A binder for this site on a predicted nucleotidyltransferase from Geotoga petraea faced a problem of mixed chemistry. Hydrophobic side chains from helices, strands and loops lay among acidic and basic ones, and covering a greasy surface is costly if nearby charges lose their water without gaining a partner.

The target sequence was: MNKNIKNEIEKITNKIKDTENIKKIYLFGSYAYGNPNINSDIDLCIISDGNKRKIEIMNDIREKIGYSIDYPLDIIVYKPEEFIERANSKTSLENKISNNGVVIYEKRAS

The starting minibinder, of 71 residues, was: QPTIKESFIQNLRDGFRDLGLRVRITRKGNILRIESLDTGEVLIVTMGDPKMLEEIVDFYRKLLEQKAARQ

Structure prediction before any mutation:
């Protein structure tokens, strides 16, 4: 992962980590376990246990990140229990993320 | 293994179902069509559009208000 992408991912993480009851963020896809190129998406899986519905959490996060970032960005949000349940299927996206994704943020226990 | 777009759409279906909202979601390329099976109202959005998520949130809130009015 080159320095420019690493810096961009760190900026995104810092913008959102303190909002929406985010527990964990995985980087997945090409930048985590593939062969990324300049056109590859940054793929983030966000685990949140907040009271808002997932689509509202996604909207709030996109608003905080904005739409002028230098790299294509895809975000998906899960509740913790939902992610664990879906990750039980060996063919699911969530299983791949759980086993091969890179944890780029995890909230410390309070 | 589903793509992130397929997982996003499945998450939308699950979210509407969990709210008791019957919808049909179809995708052709980057175009999503979300149709309420209870009211016949349709939202069409483009994946990647800066307004996509806001439009979806507004749509489901409208459907919830309509559902509450029927009860």
């Amino acid at each position: 992962m080159n320095k420019n992408i690493k810096n961009e991912i760190e900026k995104i993480t810092n913008k959102i980590k303190d909002t929406e009851n985010i527990k964990k963020i995985y980087l997945f896809g090409s930048y985590a376990y593939g062969n990324p190129n300049i056109n590859s998406d940054i793929d983030l899986c966000i685990i949140s246990d907040g009271n808002k519905r997932k689509i509202e959490i996604m909207n709030d996060i996109r608003e905080k990140i904005g739409y002028s970032i230098d790299y294509p960005l895809d975000i998906i949000v899960y509740k913790p229990e939902e992610f664990i349940e879906r990750a039980n299927s060996k063919t699911s996206l969530e299983n791949k993320i759980s086993n091969n994704g890179v944890v780029i943020y995890e909230k410390r226990a309070s | 293994q589903p793509t992130i777009k397929e997982s996003f759409i499945q998450n939308l279906r699950d979210g509407f179902r969990d709210l008791g909202l019957r919808v049909r979601i179809t995708r052709k390329g980057n175009i999503l069509r979300i149709e309420s099976l209870d009211t016949g109202e349709v939202l069409i959005v483009t994946m990647g559009d800066p307004k996509m998520l806001e439009e979806i949130v507004d749509f489901y809130r409208k459907l919830l208000e309509q559902k509450a009015a029927r009860q």

The binder met the site mainly through two helices. Each mutant was made from, and compared with, the best design so far, called the reference. All structures and binding changes were computed, and none was measured in a laboratory.

## Mutant 1: F8S

With F8S, predicted affinity fell below that of the starting design. Phe8, in the binder's first helix, had rested against the target's Ile55 and Met58. The mutant could not be placed reliably, but a small, polar serine presumably made a poor cover for those hydrophobic side chains.

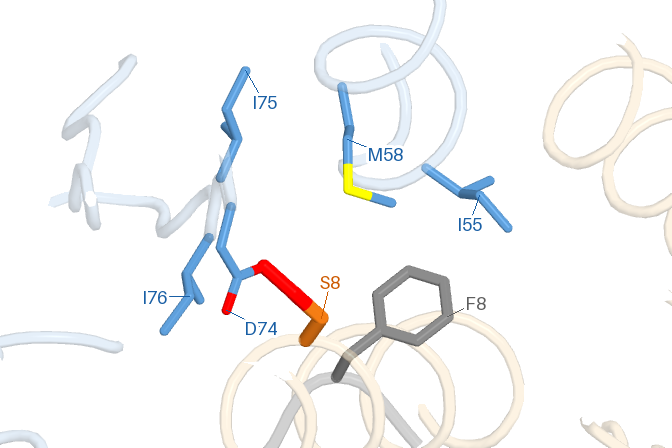
F8S near target Ile55 and Met58, with the old side chain in gray, the new one in orange and target residues in blue. Each close-up shows one of several predicted models, with close polar atoms joined by dashes; the description keeps to bonds found in a majority of the models.

## Mutant 2: L53I and E54L

Together, L53I and E54L appeared to impair modelled binding. In the binder's second helix, Leu53 had nestled against target Met58, Asn59 and Arg62, while Glu54 only grazed Asn59. No dependable complex emerged, and the loss could not be assigned to either swap.

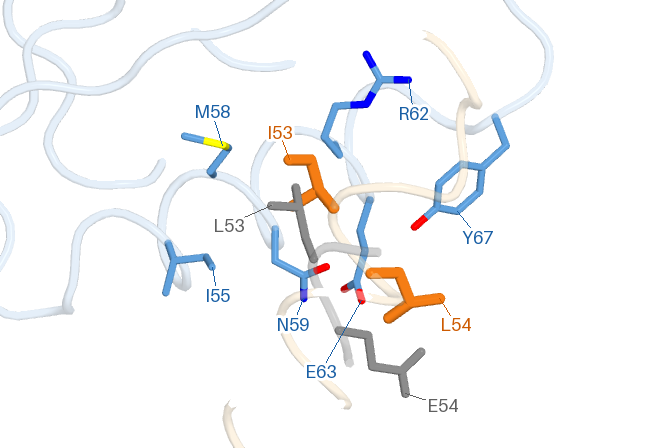
L53I and E54L with target Met58, Asn59, Arg62 and Glu63.

## Mutant 3: Q1H and L43H

Carrying Q1H and L43H, the binder was expected to bind less strongly. Its Gln1 had leaned on target Lys96, whereas Leu43, in a strand, made no lasting target contact. A histidine there may have disturbed the binder's own fold, but the mutant's placement was uncertain and the cause remained open.

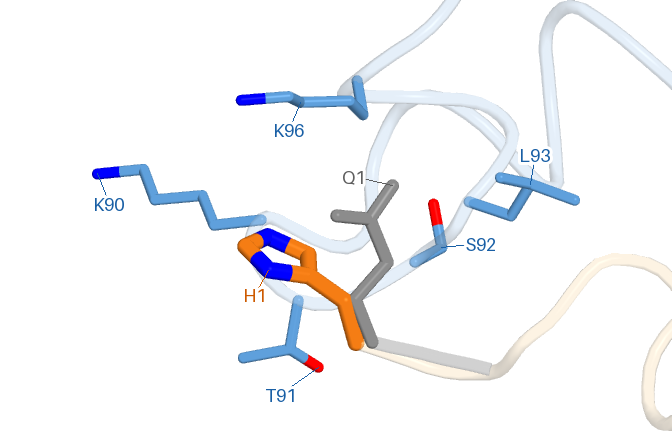
Q1H with target Ser92, Leu93 and Lys96.

## Mutant 4: S7V and E54R

S7V and E54R were predicted to make a far tighter binder. Ser7 had only brushed the target, but Val7 packed against its Ile76 and Leu93, matching hydrocarbon with hydrocarbon. Arg54 formed a salt bridge to target Glu63, which a glutamate could not offer, and a backbone hydrogen bond to Asn59.

Elsewhere, binder Gln1 gained target Ser92, while Asn11, Leu12 and Asp14 lost their respective contacts with target Lys54, Ile55 and Arg86. Either swap could have driven the improvement, and both entered the reference.

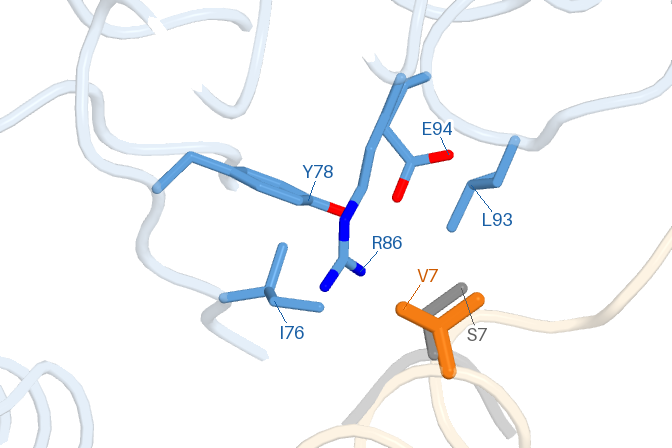
S7V with target Ile76, Tyr78 and Leu93.

## Mutant 5: L53Q

Predicted affinity dropped sharply with L53Q. The leucine had packed against target Met58, Asn59 and Arg62, and no convincing arrangement was found for its replacement. Glutamine's flexible, water-seeking side chain may have been ill suited to that space.

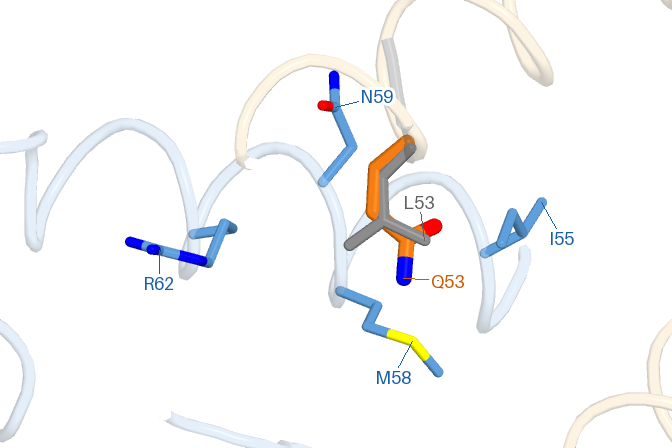
L53Q laid onto the earlier design's pose, with target Met58, Asn59 and Arg62.

## Mutant 6: I4L and R54I

The pair I4L and R54I appeared to impair computed binding severely. Binder Ile4 had covered target Phe28, Asp74 and Ile76, and Arg54 had engaged Asn59 and Glu63. Isoleucine could not preserve the salt bridge, although with two swaps and no trustworthy structure this was only one possible cause.

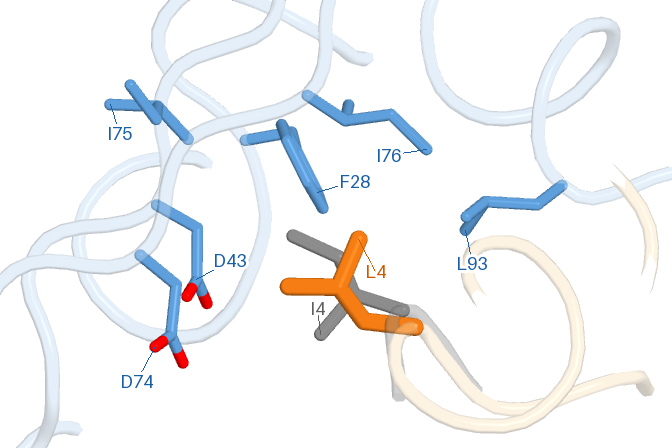
I4L with target Phe28, Asp74 and Ile76.

## Mutant 7: I4A and N11Q

With I4A and N11Q, the binder was predicted to bind much more strongly. Ala4 kept target Phe28 and Asp74 but gave up Ile76. In the reference, Asn11 had hydrogen-bonded to target Arg86; Gln11, one methylene longer, instead lay against Met58 and bonded to the backbone of Val77.

Binder Leu12 and Ile56 also gained packing on target Ile55, suggesting that both helices had settled more snugly. The two swaps were carried forward together.

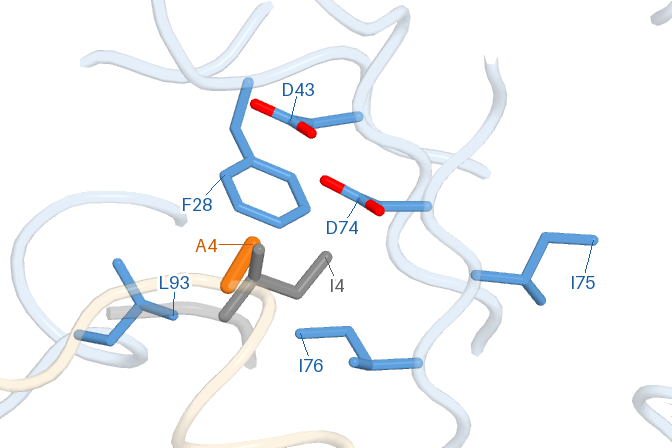
I4A with target Phe28, Asp74 and Ile76.

## Mutant 8: L53P

L53P gave what was predicted to be a far looser binder, with no well-defined complex. Proline lacks the backbone amide hydrogen used in helical bonding, so it may have distorted the second helix as well as removing leucine's packing against target Met58, Asn59 and Arg62.

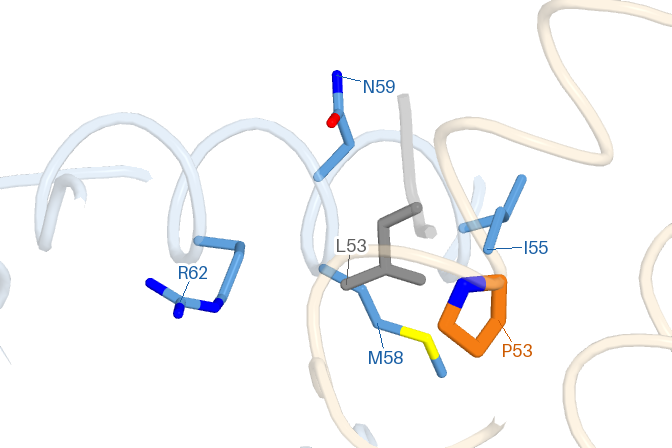
L53P laid onto the earlier design's pose, with target Met58, Asn59 and Arg62.

## Mutant 9: A4Y and R61N

Predicted affinity was roughly retained with A4Y and R61N. Tyr4 kept alanine's contacts, reached target Ile76 and hydrogen-bonded to the backbone of Ile75, while Asn61 surrendered arginine's salt bridge to target Glu56.

Binder Lys5 lost its bridges to target Asp41 and Asp74, Gln11 shifted from target Met58 to Ile76, and Arg54 gained a hydrogen bond to target Tyr67. Gains and losses may have cancelled, and the reference stood.

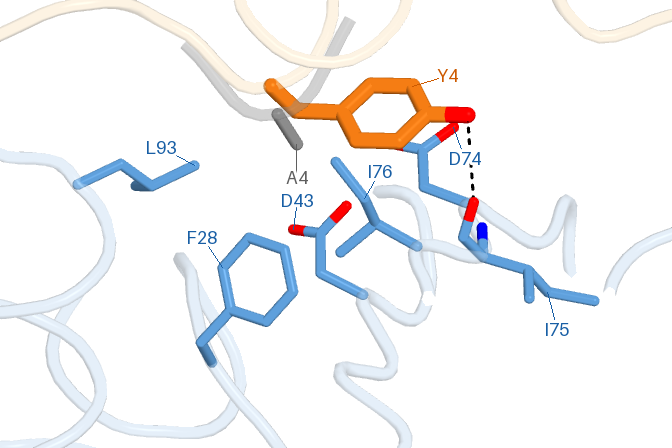
A4Y with target Phe28, Asp74, Ile75 and Ile76.

## Mutant 10: R54L

R54L alone appeared to weaken modelled binding greatly. In this reference, Arg54 made a backbone hydrogen bond to target Asn59; Leu54 lay against target Tyr67 instead. Binder Leu53 lost target Asn59, and both Ile56 and Val57 lost target Ile55. Arginine therefore seemed to help seat the whole second helix.

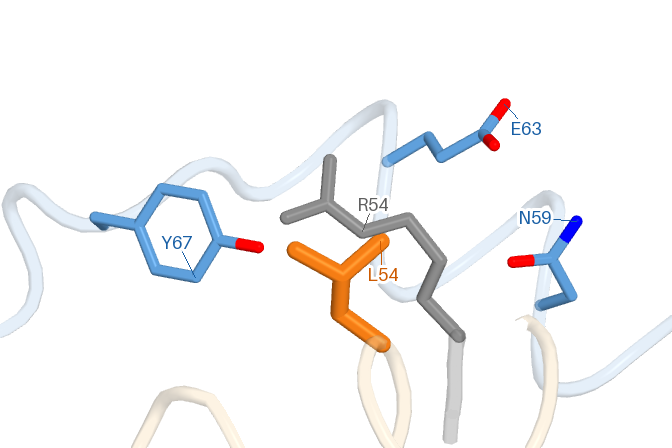
R54L with target Asn59, Glu63 and Tyr67.

## Mutant 11: L53I

Given L53I by itself, the binder was expected to bind far less strongly, and its position became uncertain. Isoleucine matches leucine in size and is similarly hydrophobic, but it branches nearer the backbone. The fit against target Met58, Asn59 and Arg62 thus seemed sensitive to shape.

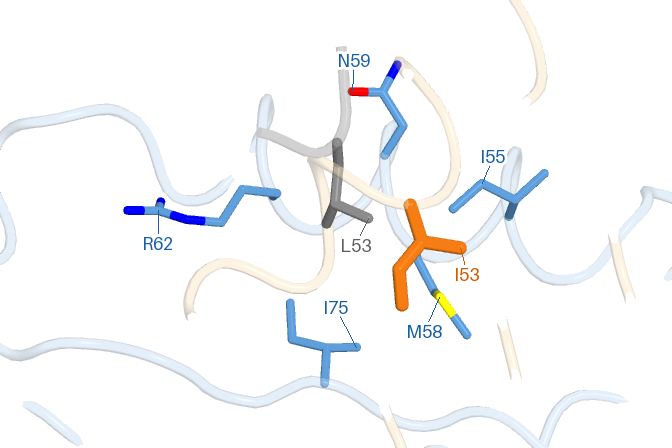
L53I laid onto the earlier design's pose, with target Met58, Asn59 and Arg62.

## Mutant 12: V7W

V7W was computed to make a much looser binder. Valine had fitted against target Ile76 and Leu93, and the large indole ring probably demanded more room than they allowed. No reliable complex was available to confirm such crowding.

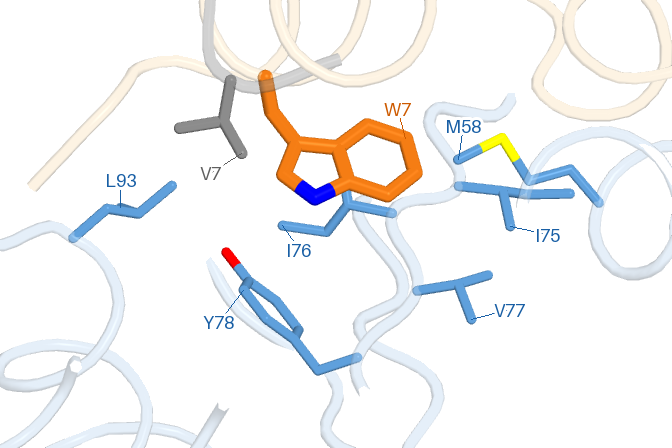
V7W laid onto the earlier design's pose, with target Ile76, Tyr78 and Leu93.

## Mutant 13: Q1D and K5M

Predicted affinity diminished steeply with Q1D and K5M. Gln1 had rested on target Ser92 and Lys96, whereas Asp1 lay near the like-charged target Asp43. Met5 lost lysine's salt bridges to target Asp41 and Asp74. Both swaps made the binder more negative beside an acidic patch, which plausibly outweighed a new contact between binder Thr3 and target Leu93.

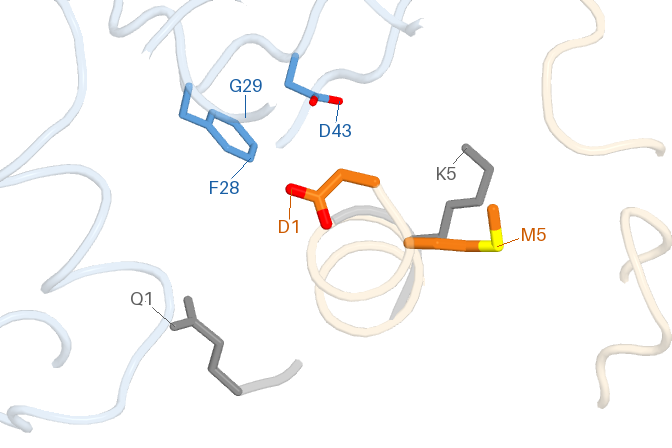
Q1D and K5M, with the old binder laid onto the new pose, near target Phe28, Gly29 and Asp43.

## Mutant 14: Y60E

Y60E appeared to improve modelled binding. In the second helix, Tyr60 had packed against target Ile55 and Glu56 and hydrogen-bonded to the latter. Glu60 instead formed a salt bridge with target Arg53. That pairing apparently repaid both the lost contacts and the approach to Glu56's negative charge, and the swap joined the reference.

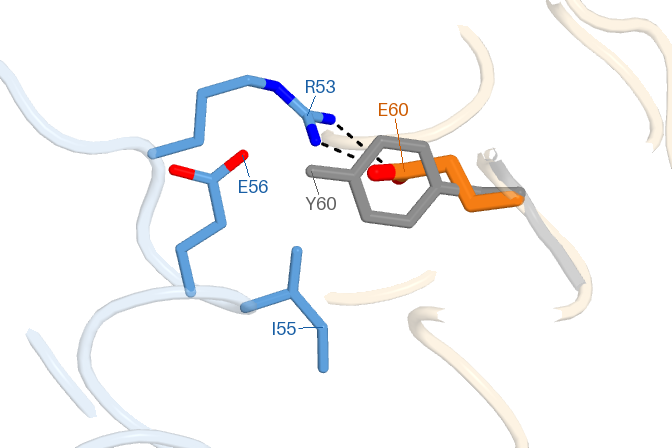
Y60E with target Arg53, Ile55 and Glu56.

## Mutant 15: A4V

With A4V, the binder was predicted to bind about as strongly as before. Valine kept target Phe28 and Asp74 and added Ile76, so extra hydrophobic contact here seemed to bring little benefit. Alanine stayed in the reference.

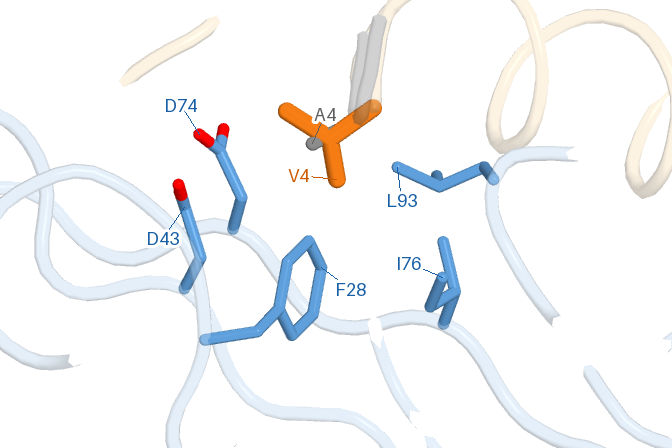
A4V with target Phe28, Asp74 and Ile76.

## Mutant 16: Q11E and P50Y

Q11E and P50Y produced a far looser binder in the prediction. Glu11 exchanged glutamine's packing and its bond to the target's Val77 backbone for salt bridges to Lys54 and Arg86, while approaching acidic Glu82. In a binder loop, Tyr50 kept proline's contact with target Tyr67 but lost Arg62, and binder Ala4 lost target Asp74. The new bridges apparently failed to compensate, though neither swap could be blamed alone.

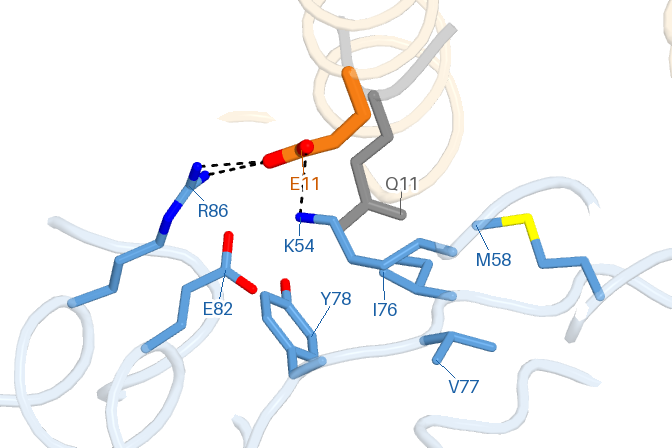
Q11E with target Lys54, Val77, Glu82 and Arg86.

## Mutant 17: Q1I and K51A

Computed affinity held about level with Q1I and K51A. The binder's first residue moved from target Ser92 and Lys96 to Leu93, a reasonable partner for isoleucine. Lys51 had only skimmed target Tyr67, so shortening it probably cost little. Neither swap was kept.

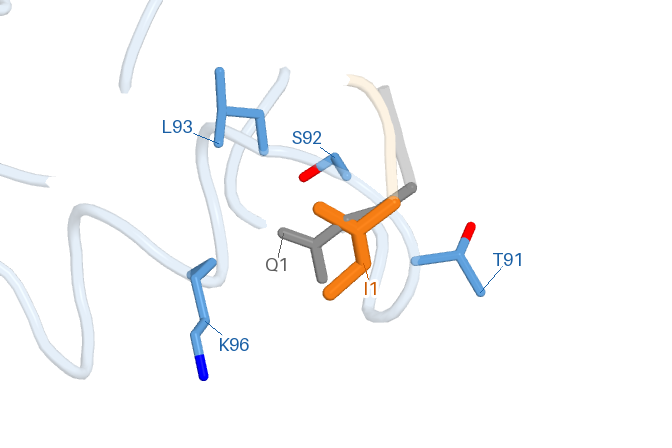
Q1I with target Ser92, Leu93 and Lys96.

## Mutant 18: A4L and V7I

A4L with V7I appeared to impair predicted binding greatly. Leu4 added contacts with target Ile76 and Leu93, while Ile7 kept Leu93 but lost Ile76. Binder Gln1 and Phe8 gained packing, yet Lys5 lost both aspartate partners and Gln11 left target Met58. Two enlarged side chains a helical turn apart may have competed for space and shifted the helix.

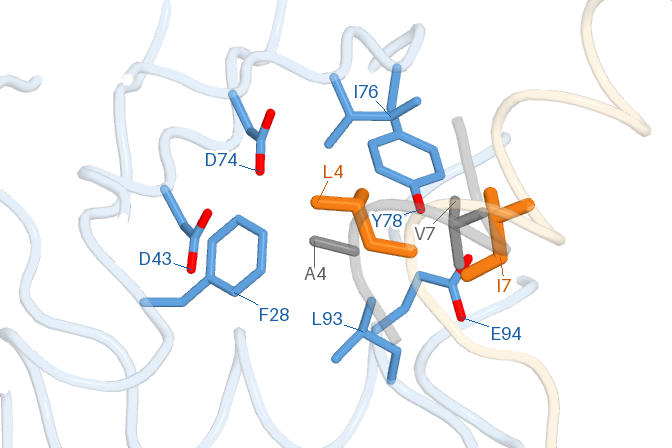
A4L and V7I with target Phe28, Asp74, Ile76 and Leu93.

## Mutant 19: L53T

Carrying L53T, the binder was expected to bind about as strongly as the reference, which stayed unchanged. Threonine preserved packing on target Met58, Asn59 and Arg62, added Ile55 and hydrogen-bonded to Asn59. Since it is polar and branches like isoleucine, neither property alone explained the earlier losses here. Its compactness and satisfied hydroxyl may have let it fit.

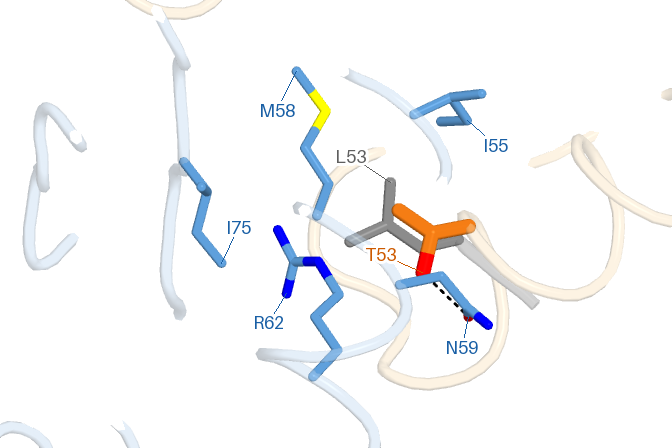
L53T with target Ile55, Met58, Asn59 and Arg62.

## The design and its site

The overall best was mutant 14, which carried I4A, S7V, N11Q, E54R and Y60E and was predicted to bind far better than the start, with a confidently modelled interface.

Its sequence was: QPTAKEVFIQQLRDGFRDLGLRVRITRKGNILRIESLDTGEVLIVTMGDPKMLREIVDFERKLLEQKAARQ

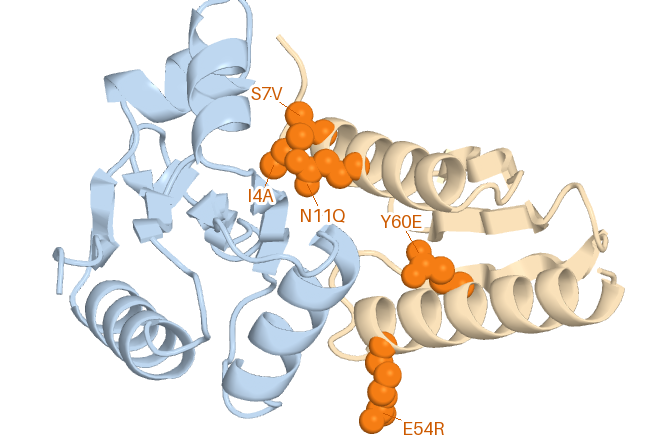
The whole final complex, with the target in pale blue, the binder in pale orange and side chains that differ from the start as orange spheres.

On the binder's first helix, the predictions favored a compact hydrophobe such as Val7 against target Ile76 and Leu93, Phe8 against Met58, and Gln11 within reach of the Val77 backbone. They also favored keeping Lys5 opposite target Asp41 and Asp74, although the evidence for Lys5 and Gln11 came from paired swaps. Alanine or valine sufficed at position 4.

On the second helix, they favored leucine or threonine at position 53 against target Met58, Asn59 and Arg62, arginine at 54, and glutamate at 60 opposite target Arg53, with binder Ile56 and Val57 covering target Ile55.

They disfavored serine at 8, tryptophan at 7, enlarging 4 and 7 together, a more negative amino terminus, isoleucine, glutamine or proline at 53, and an aliphatic residue at 54. Above all, they favored side chains that kept both helices seated over those that merely added contacts.